Q: How can a small protein grip a surface where an exposed strand edge, needing hydrogen bond partners, lies beside helices that mix greasy and charged side chains? That is the problem posed by this bacterial polymerase beta nucleotidyltransferase domain-containing protein.

The target is: MRPKILIDKKEIVKKISDFFKGRNEILFAYIFGSFTEDETFNDVDIGIYLNPESLPTEVFYEVELSNQLEKILKIPVDIVILNKTSDFILHKATKGIMVKNNNDQIRTDYITKHWKMYWDFKDKIREQVMEMKRGNR

The starting minibinder is: QNLDDIDIKFRVRQVEGDDDIYLVIARLTLNGETRLFEFFINLETGEYAFGEVADDIDDYGDEDDWTDEPDEDLDDEVKEVLKIVVDLIKEILR

Structure prediction before any mutation:
């Protein structure tokens, strides 16, 4: 029965966005990974971007965040801090589902900067492959 | 899904500080259920990316701020961006 899983996804998204509404240290957040890419999933990947001016000081911030969400969702949650992740992970995360947007200008500036870097990297690799093909033929 | 049964509305803006990148929010409504998608379109290179937006994120403005399809009164670049987004939505829904 495929409809039960699809209905559950929408409820899960709502619970996550509600959870983030009171968290001013988080500027934006996305659900990504298998939850967004596949019909079935075993866990939820969530990327969060923390406000650099108000970084949490708790040593176990990420663990407590994932534990609270796991209690609410009844499924495993993996938290990724987007502030210092690779451009590849950021690119995958921002193609998911946005569940928090507390500063749209910071979000769009950050996303477009990193997407431009990713696109530029892809172009350089494509150019090298094309040059290799021309050199062999 | 049947494209004729889906109401599609858009909001478009240029990304501040970047003349080549447009941000499009597309609202797709079928039988009272709404899904929101956000597209980043680079008109210079043709590169794009898109993702979904949870239903309760942001007030997307009054209904008057939304448009149904590219309008001939719109700026040429905005019309081009919206045509790209419409084509992408058609591919997503096939």
């Amino acid at each position: 029965m495929r409809p039960k899983i699809l209905i559950d996804k929408k409820e899960i998204v709502k619970k996550i966005s509600d959870f983030f509404k009171g968290r001013n240290e988080i500027l934006f957040a996305y659900i990504f990974g298998s939850f967004t890419e596949d019909e079935t999933f075993n866990d939820v990947d969530i990327g969060i971007y923390l406000n650099p001016e108000s970084l949490p000081t708790e040593v176990f911030y990420e663990v407590e965040l994932s534990n609270q969400l796991e209690k609410i969702l009844k499924i495993p949650v993996d938290i990724v801090i987007l502030n210092k992740t690779s451009d590849f992970i950021l690119h995958k995360a921002t193609k998911g589902i946005m569940v928090k947007n507390n500063n749209d200008q910071i979000r769009t500036d950050y996303i477009t900067k990193h997407w431009k870097m990713y696109w530029d990297f892809k172009d350089k690799i494509r150019e090298q492959v094309m040059e290799m093909k021309r050199g062999n033929r | 899904q049947n494209l004729d049964d889906i109401d599609i509305k858009f909001r478009v803006r240029q990304v501040e500080g970047d003349d080549d990148i447009y941000l499009v929010i597309a609202r797709l409504t079928l039988n009272g259920e709404t899904r929101l998608f956000e597209f980043f379109i680079n008109l210079e290179t043709g590169e794009y990316a898109f993702g979904e937006v949870a239903d309760d994120i942001d007030d997307y403005g009054d209904e008057d701020d939304w448009t149904d399809e590219p309008d001939e009164d719109l700026d040429d670049e905005v019309k081009e961006v919206l045509k790209i987004v419409v084509d992408l939505i058609k591919e997503i829904l096939r």

A: In the starting model, binder E52 and A54 pair their backbones with the target around G96 and M98. Binder I21, F40 and A49 cover the target helix bearing T112 and W115, while binder R13 and E38 form salt bridges with target D104 and R107. All structures and outcomes here are computed, and none is confirmed by experiment.

Q: With that as the working design, is binding preserved in the A54N+I57L candidate?

A: No, predicted binding falls sharply. In the working design, both loop residues rest against target V99, and A54 shares a backbone hydrogen bond with target M98. The candidate cannot be placed reliably, so neither mutation can be singled out, and neither is kept.

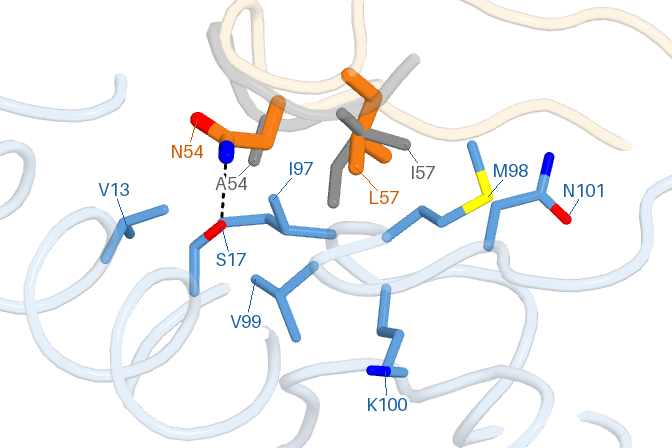
A54N+I57L near target M98, V99 and K100, with old side chains gray, new ones orange and target residues blue. In every panel, a dashed line is a polar contact in that particular model; the text follows the consensus of the predictions, so the two can differ.

Q: Briefly, how does E52S+D58R change binding?

A: It severely erodes predicted binding. E52, on the binder's fourth strand, pairs with target G96 and M98, while loop residue D58 has no lasting contact. Serine could in principle make the same backbone bonds, and with no dependable model of the complex, the loss goes unexplained.

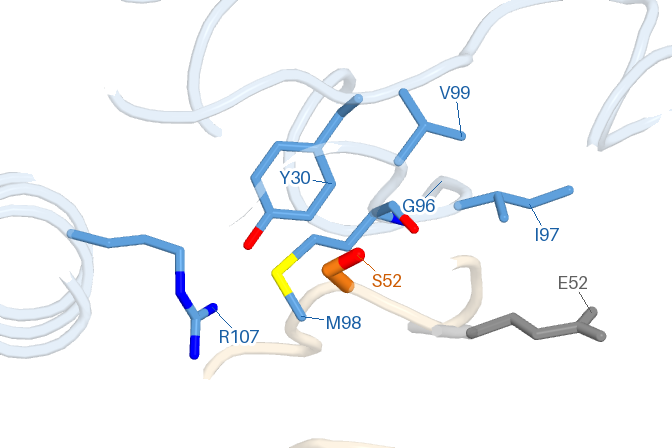
E52S beside target G96, I97 and M98.

Q: Would I57L+D59L bind any differently from the working design?

A: Yes, more strongly in the prediction. Binder residue 57 trades target K100 for M98 while keeping V99, and L59 reaches target N101, where aspartate had no regular partner. The binder shifts, bringing its I21 and F40 against target W119. Extra nonpolar packing may explain the gain, and both mutations enter the working design.

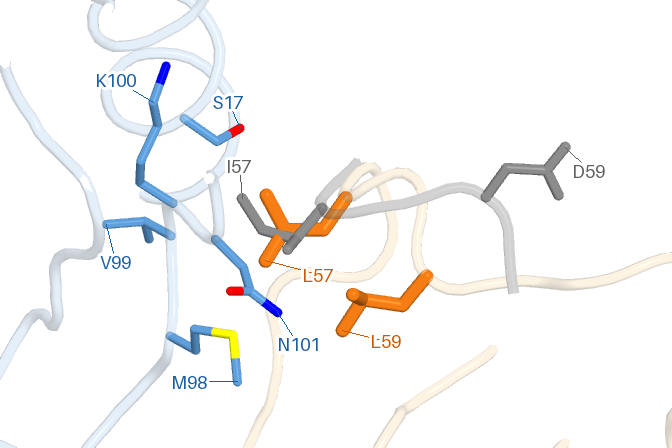
I57L+D59L with target M98, V99, K100 and N101.

Q: Does binding survive L23V+F50E?

A: No, it is predicted to be much reduced. Binder L23, on the second strand, only grazes target R107 and T108, as F50 on the fourth does target K95. No trustworthy pose emerges. Such light contacts explain little, though losing hydrophobic bulk might unsettle the binder's own sheet.

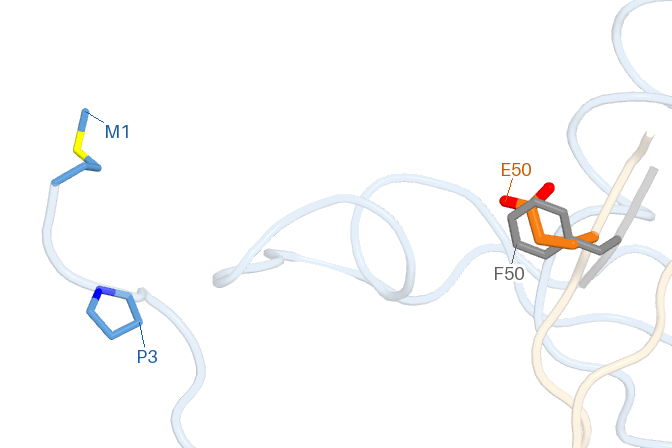
F50E with target M1 and P3.

Q: What does I21L+A54N do to binding?

A: It greatly weakens modelled binding. N54 keeps the backbone bond to target M98 and adds contact with target V13 and a hydrogen bond to S17. However, L21 on the binder's second strand loses target W119, as does binder F40. The new contacts apparently do not compensate, although either mutation could be responsible.

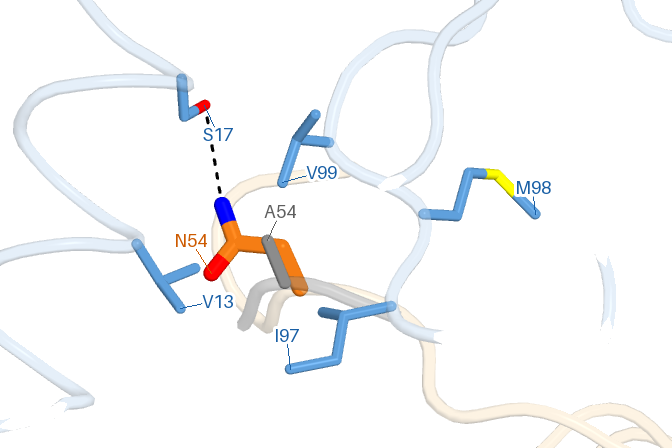
A54N among target V13, S17, M98 and V99.

Q: Would L57V+I84Y+R94M make a difference?

A: Yes, the candidate is expected to bind more strongly. The shorter, branched V57 touches the whole target stretch from M98 to N101, which suggests a closer fit. Binder helix position 84 gives up its contact with target I125, and position 94 has no settled contact either way. The credit cannot be divided, and all three are carried forward.

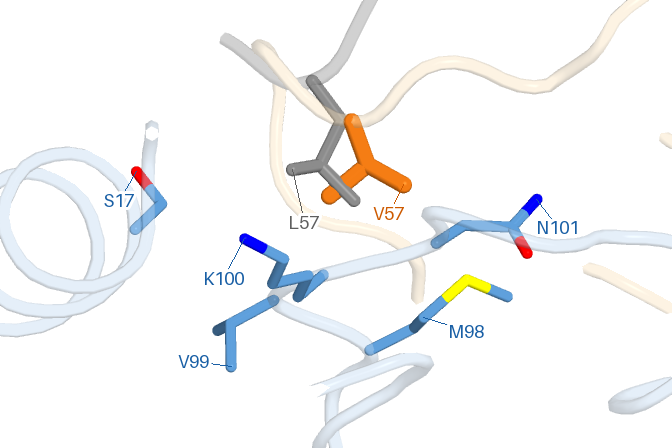
L57V alongside target M98, V99, K100 and N101.

Q: Is binding preserved with I21Y+A54P?

A: No, computed binding drops steeply, leaving no credible placement. Binder I21 normally lies against target T112, K116 and W119, where tyrosine may be too large. Proline at binder position 54 lacks an amide hydrogen and could disrupt the pairing with target M98.

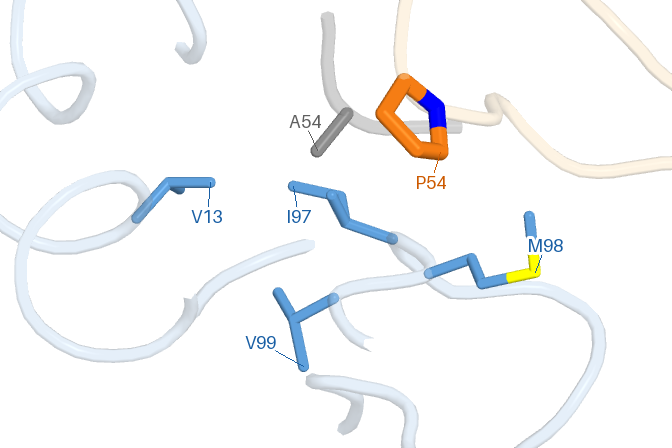
A54P near target V13, M98 and V99.

Q: How does Q1H+R35I+E52Q affect binding?

A: It cuts predicted binding heavily, and the pose becomes uncertain. Of these binder residues, only E52 consistently touches the target, through its backbone. Glutamine retains roughly that shape without the charge, but the contacts do not show whether this or another mutation matters.

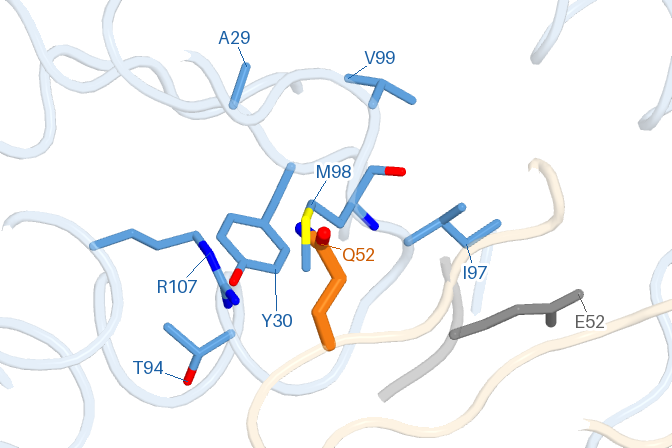
E52Q with target Y30, I97, M98 and R107.

Q: Would R35I+A54D bind differently?

A: Yes, far more weakly by prediction, with no well-defined complex. R35, on the binder's third strand, has no stable target partner, whereas A54 sits against target V99. Putting a carboxylate beside that greasy side chain could be costly, though the mutation is not isolated here.

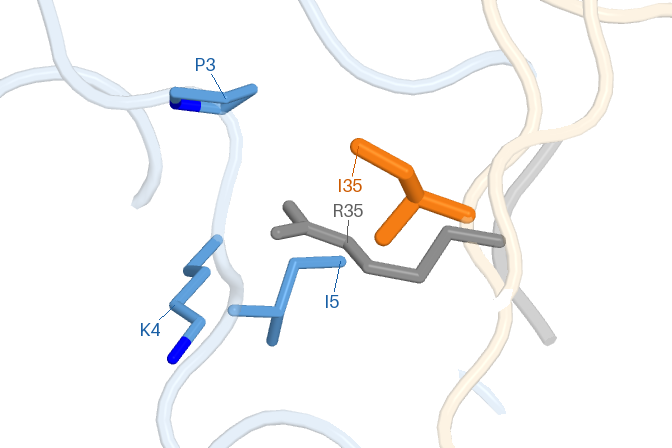
R35I with target P3, K4 and I5.

Q: Does binding hold up with E38D+Y48T?

A: No, modelled binding is greatly reduced, and the binder sits differently. The shorter D38 on its third strand has no salt bridge to target R107. Binder Y48 merely brushes target W119, while T48 hydrogen bonds to target D87. That new bonding seems a poor exchange for the original arrangement.

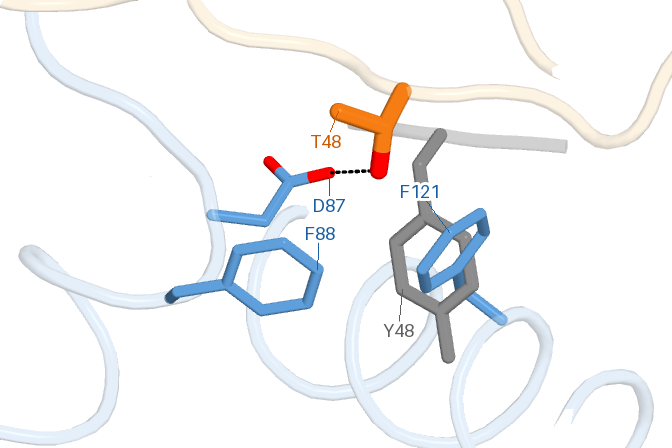
Y48T with target D87, F88 and F121.

Q: What is the effect of R13H+F40W?

A: A large loss of predicted binding. R13, on the binder's first strand, pairs with target D104, and F40, on the third, covers target I111 and T112. The candidate has no convincing pose, but a short, mostly neutral histidine might forfeit the salt bridge, and tryptophan might crowd the helix.

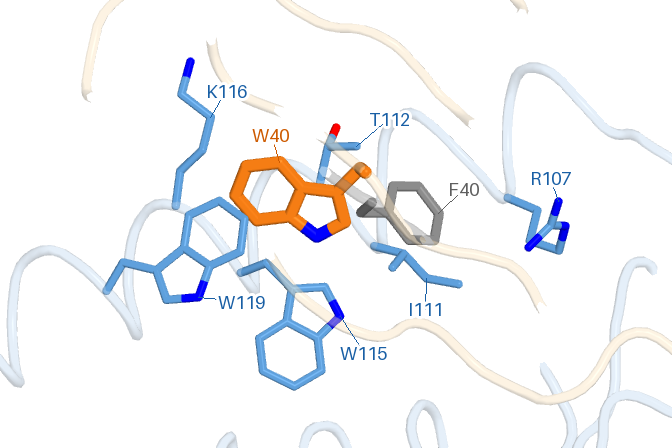
F40W beside target I111, T112 and W115.

Q: Would R35I+A49P alter binding?

A: Yes, it is computed to be much weaker, with the binder's position unresolved. A49 lies within the binder's fourth strand, against target W115. Proline tends to distort strands, offering one explanation, although R35I may also contribute.

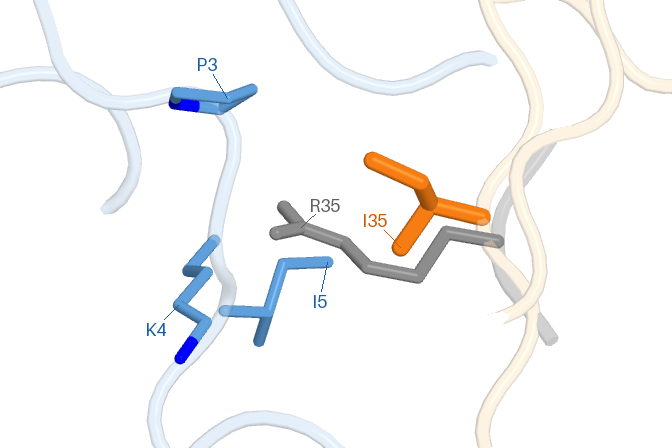
R35I shown with target P3, K4 and I5.

Q: Is binding retained in E52I+Y60H?

A: No, the prediction is far poorer and gives no firm placement. In the working design, E52 pairs with the target's strand edge, while loop residue Y60 hydrogen bonds to the backbone of target N101 and leans on N101 and D104. Histidine may lack the reach to do the same.

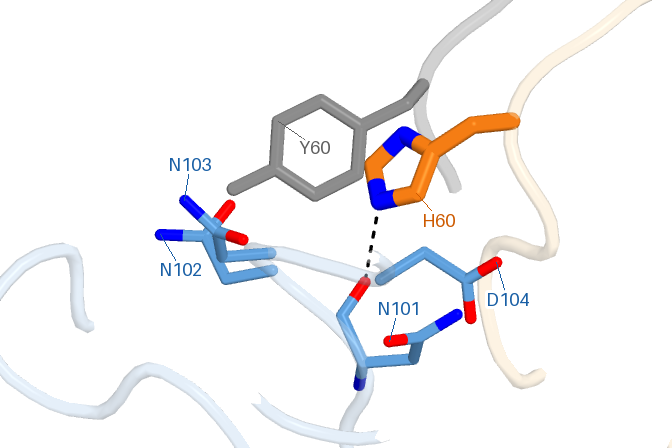
Y60H near target N101, N102 and D104.

Q: How does I21F+L23W change binding?

A: It strongly erodes expected binding. F21 keeps target T112, K116 and W119 and adds W115, while W23 still meets target T108. Binder Y60 loses target D104, but the contacts hardly explain so large a drop. Two aromatic rings may strain this part of the sheet.

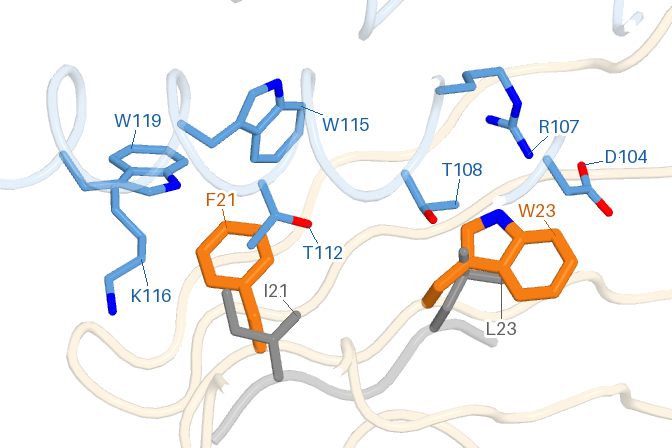
I21F+L23W facing target T108, T112, W115 and W119.

Q: Would R13K+L23V bind any differently?

A: Yes, more strongly according to the model. K13 preserves the salt bridge to target D104, adds packing and a hydrogen bond with T108, and no longer sits near the like-charged target R107. V23 still touches target T108, and binder N42 gains target W119. Better charge placement may help, and both mutations join the working design. This also casts suspicion on F50E in the earlier pairing with L23V.

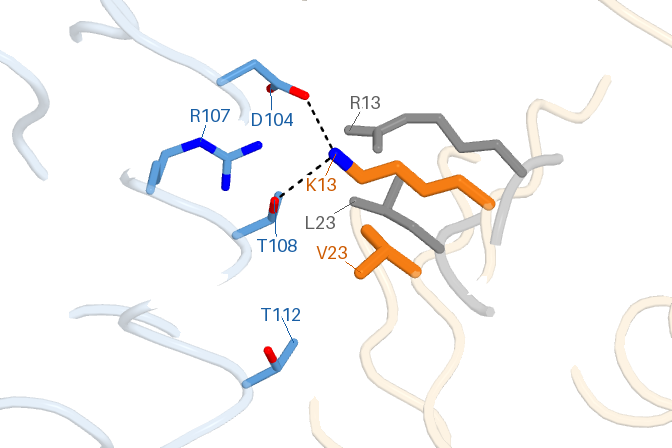
R13K+L23V with target D104, R107 and T108.

Q: Is binding preserved in D18Q+A54M?

A: No, predicted binding is sharply lower, and no pose is dependable. The binder's loop residue D18 lies against target K116, so glutamine removes a complementary charge. Methionine may also overfill the space that binder A54 occupies beside target V99.

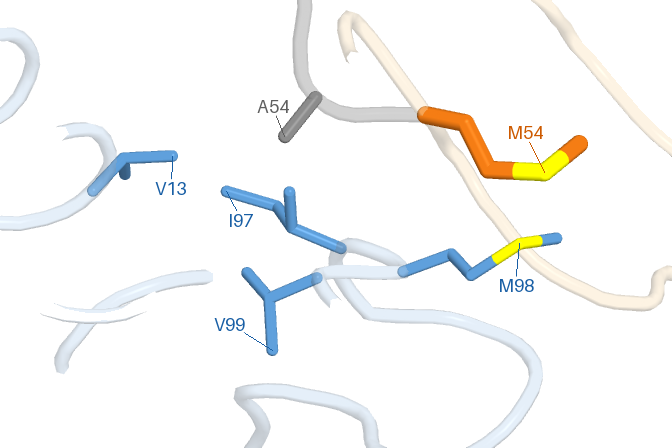
A54M beside target V13, M98 and V99.

Q: What does E52L+A54N do?

A: It badly weakens computed binding and leaves the complex ill-defined. Both binder positions form backbone bonds with target M98. Their side chains may influence how well that backbone lines up, though their separate effects are unknown.

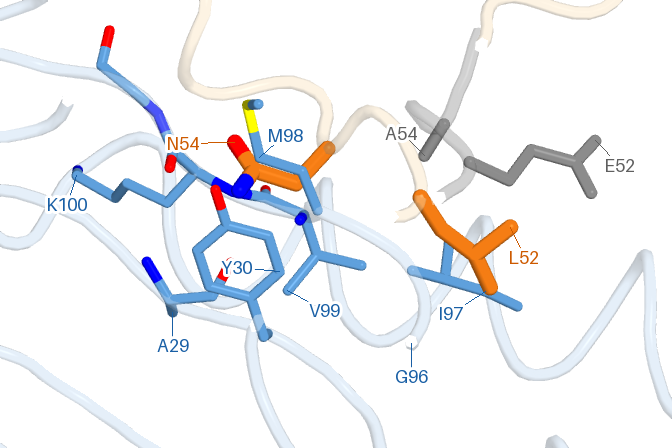
E52L+A54N along target G96, I97, M98 and V99.

Q: Would I21E+Y60H bind differently from the working design?

A: Yes, much more weakly in the prediction, without a reliable pose. Glutamate puts a charge where binder I21 meets target T112, K116 and W119, and the nearby lysine may not repay its burial. Histidine also replaces the tyrosine lying against target N101, N102 and D104, so either change could matter.

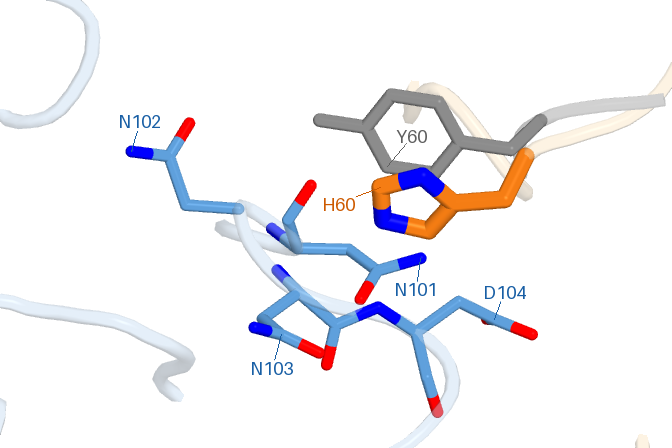
Y60H with target N101, N102, N103 and D104.

Q: Which design comes out best overall?

A: The one carrying R13K+L23V+I57V+D59L+I84Y+R94M. It is predicted to bind far better than the start, and its interface is modelled with confidence.

Its sequence is: QNLDDIDIKFRVKQVEGDDDIYVVIARLTLNGETRLFEFFINLETGEYAFGEVADDVDLYGDEDDWTDEPDEDLDDEVKEVLKYVVDLIKEILM

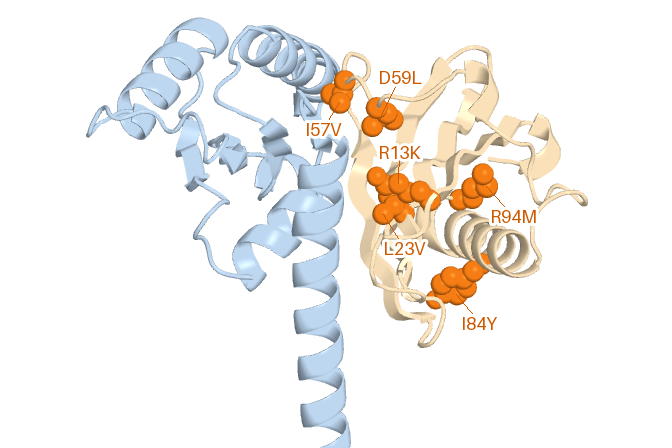
The whole final complex, with the target pale blue, the binder pale orange and side chains that differ from the start as orange spheres.

Q: So what does this target want from a binder?

A: The predictions favor backbone pairing with target G96 and M98, supplied by binder E52 and a small A54. In the following loop, they favor aliphatic V57 and L59 and a hydrogen-bonding Y60, which together cover much of the target from M98 to D104.

Against the target helix, they favor moderately sized nonpolar residues at binder I21 and V23, an aromatic F40 and a small A49. Binder K13 and E38 provide opposite charges for target D104 and R107.

Because the mutations come in groups, rules for single positions remain inferences. Still, the predictions disfavor candidates that replace binder E52 or Y60, enlarge A54 or F40, shorten E38, put a ring or charge at position 21, or introduce proline in or beside the pairing strand.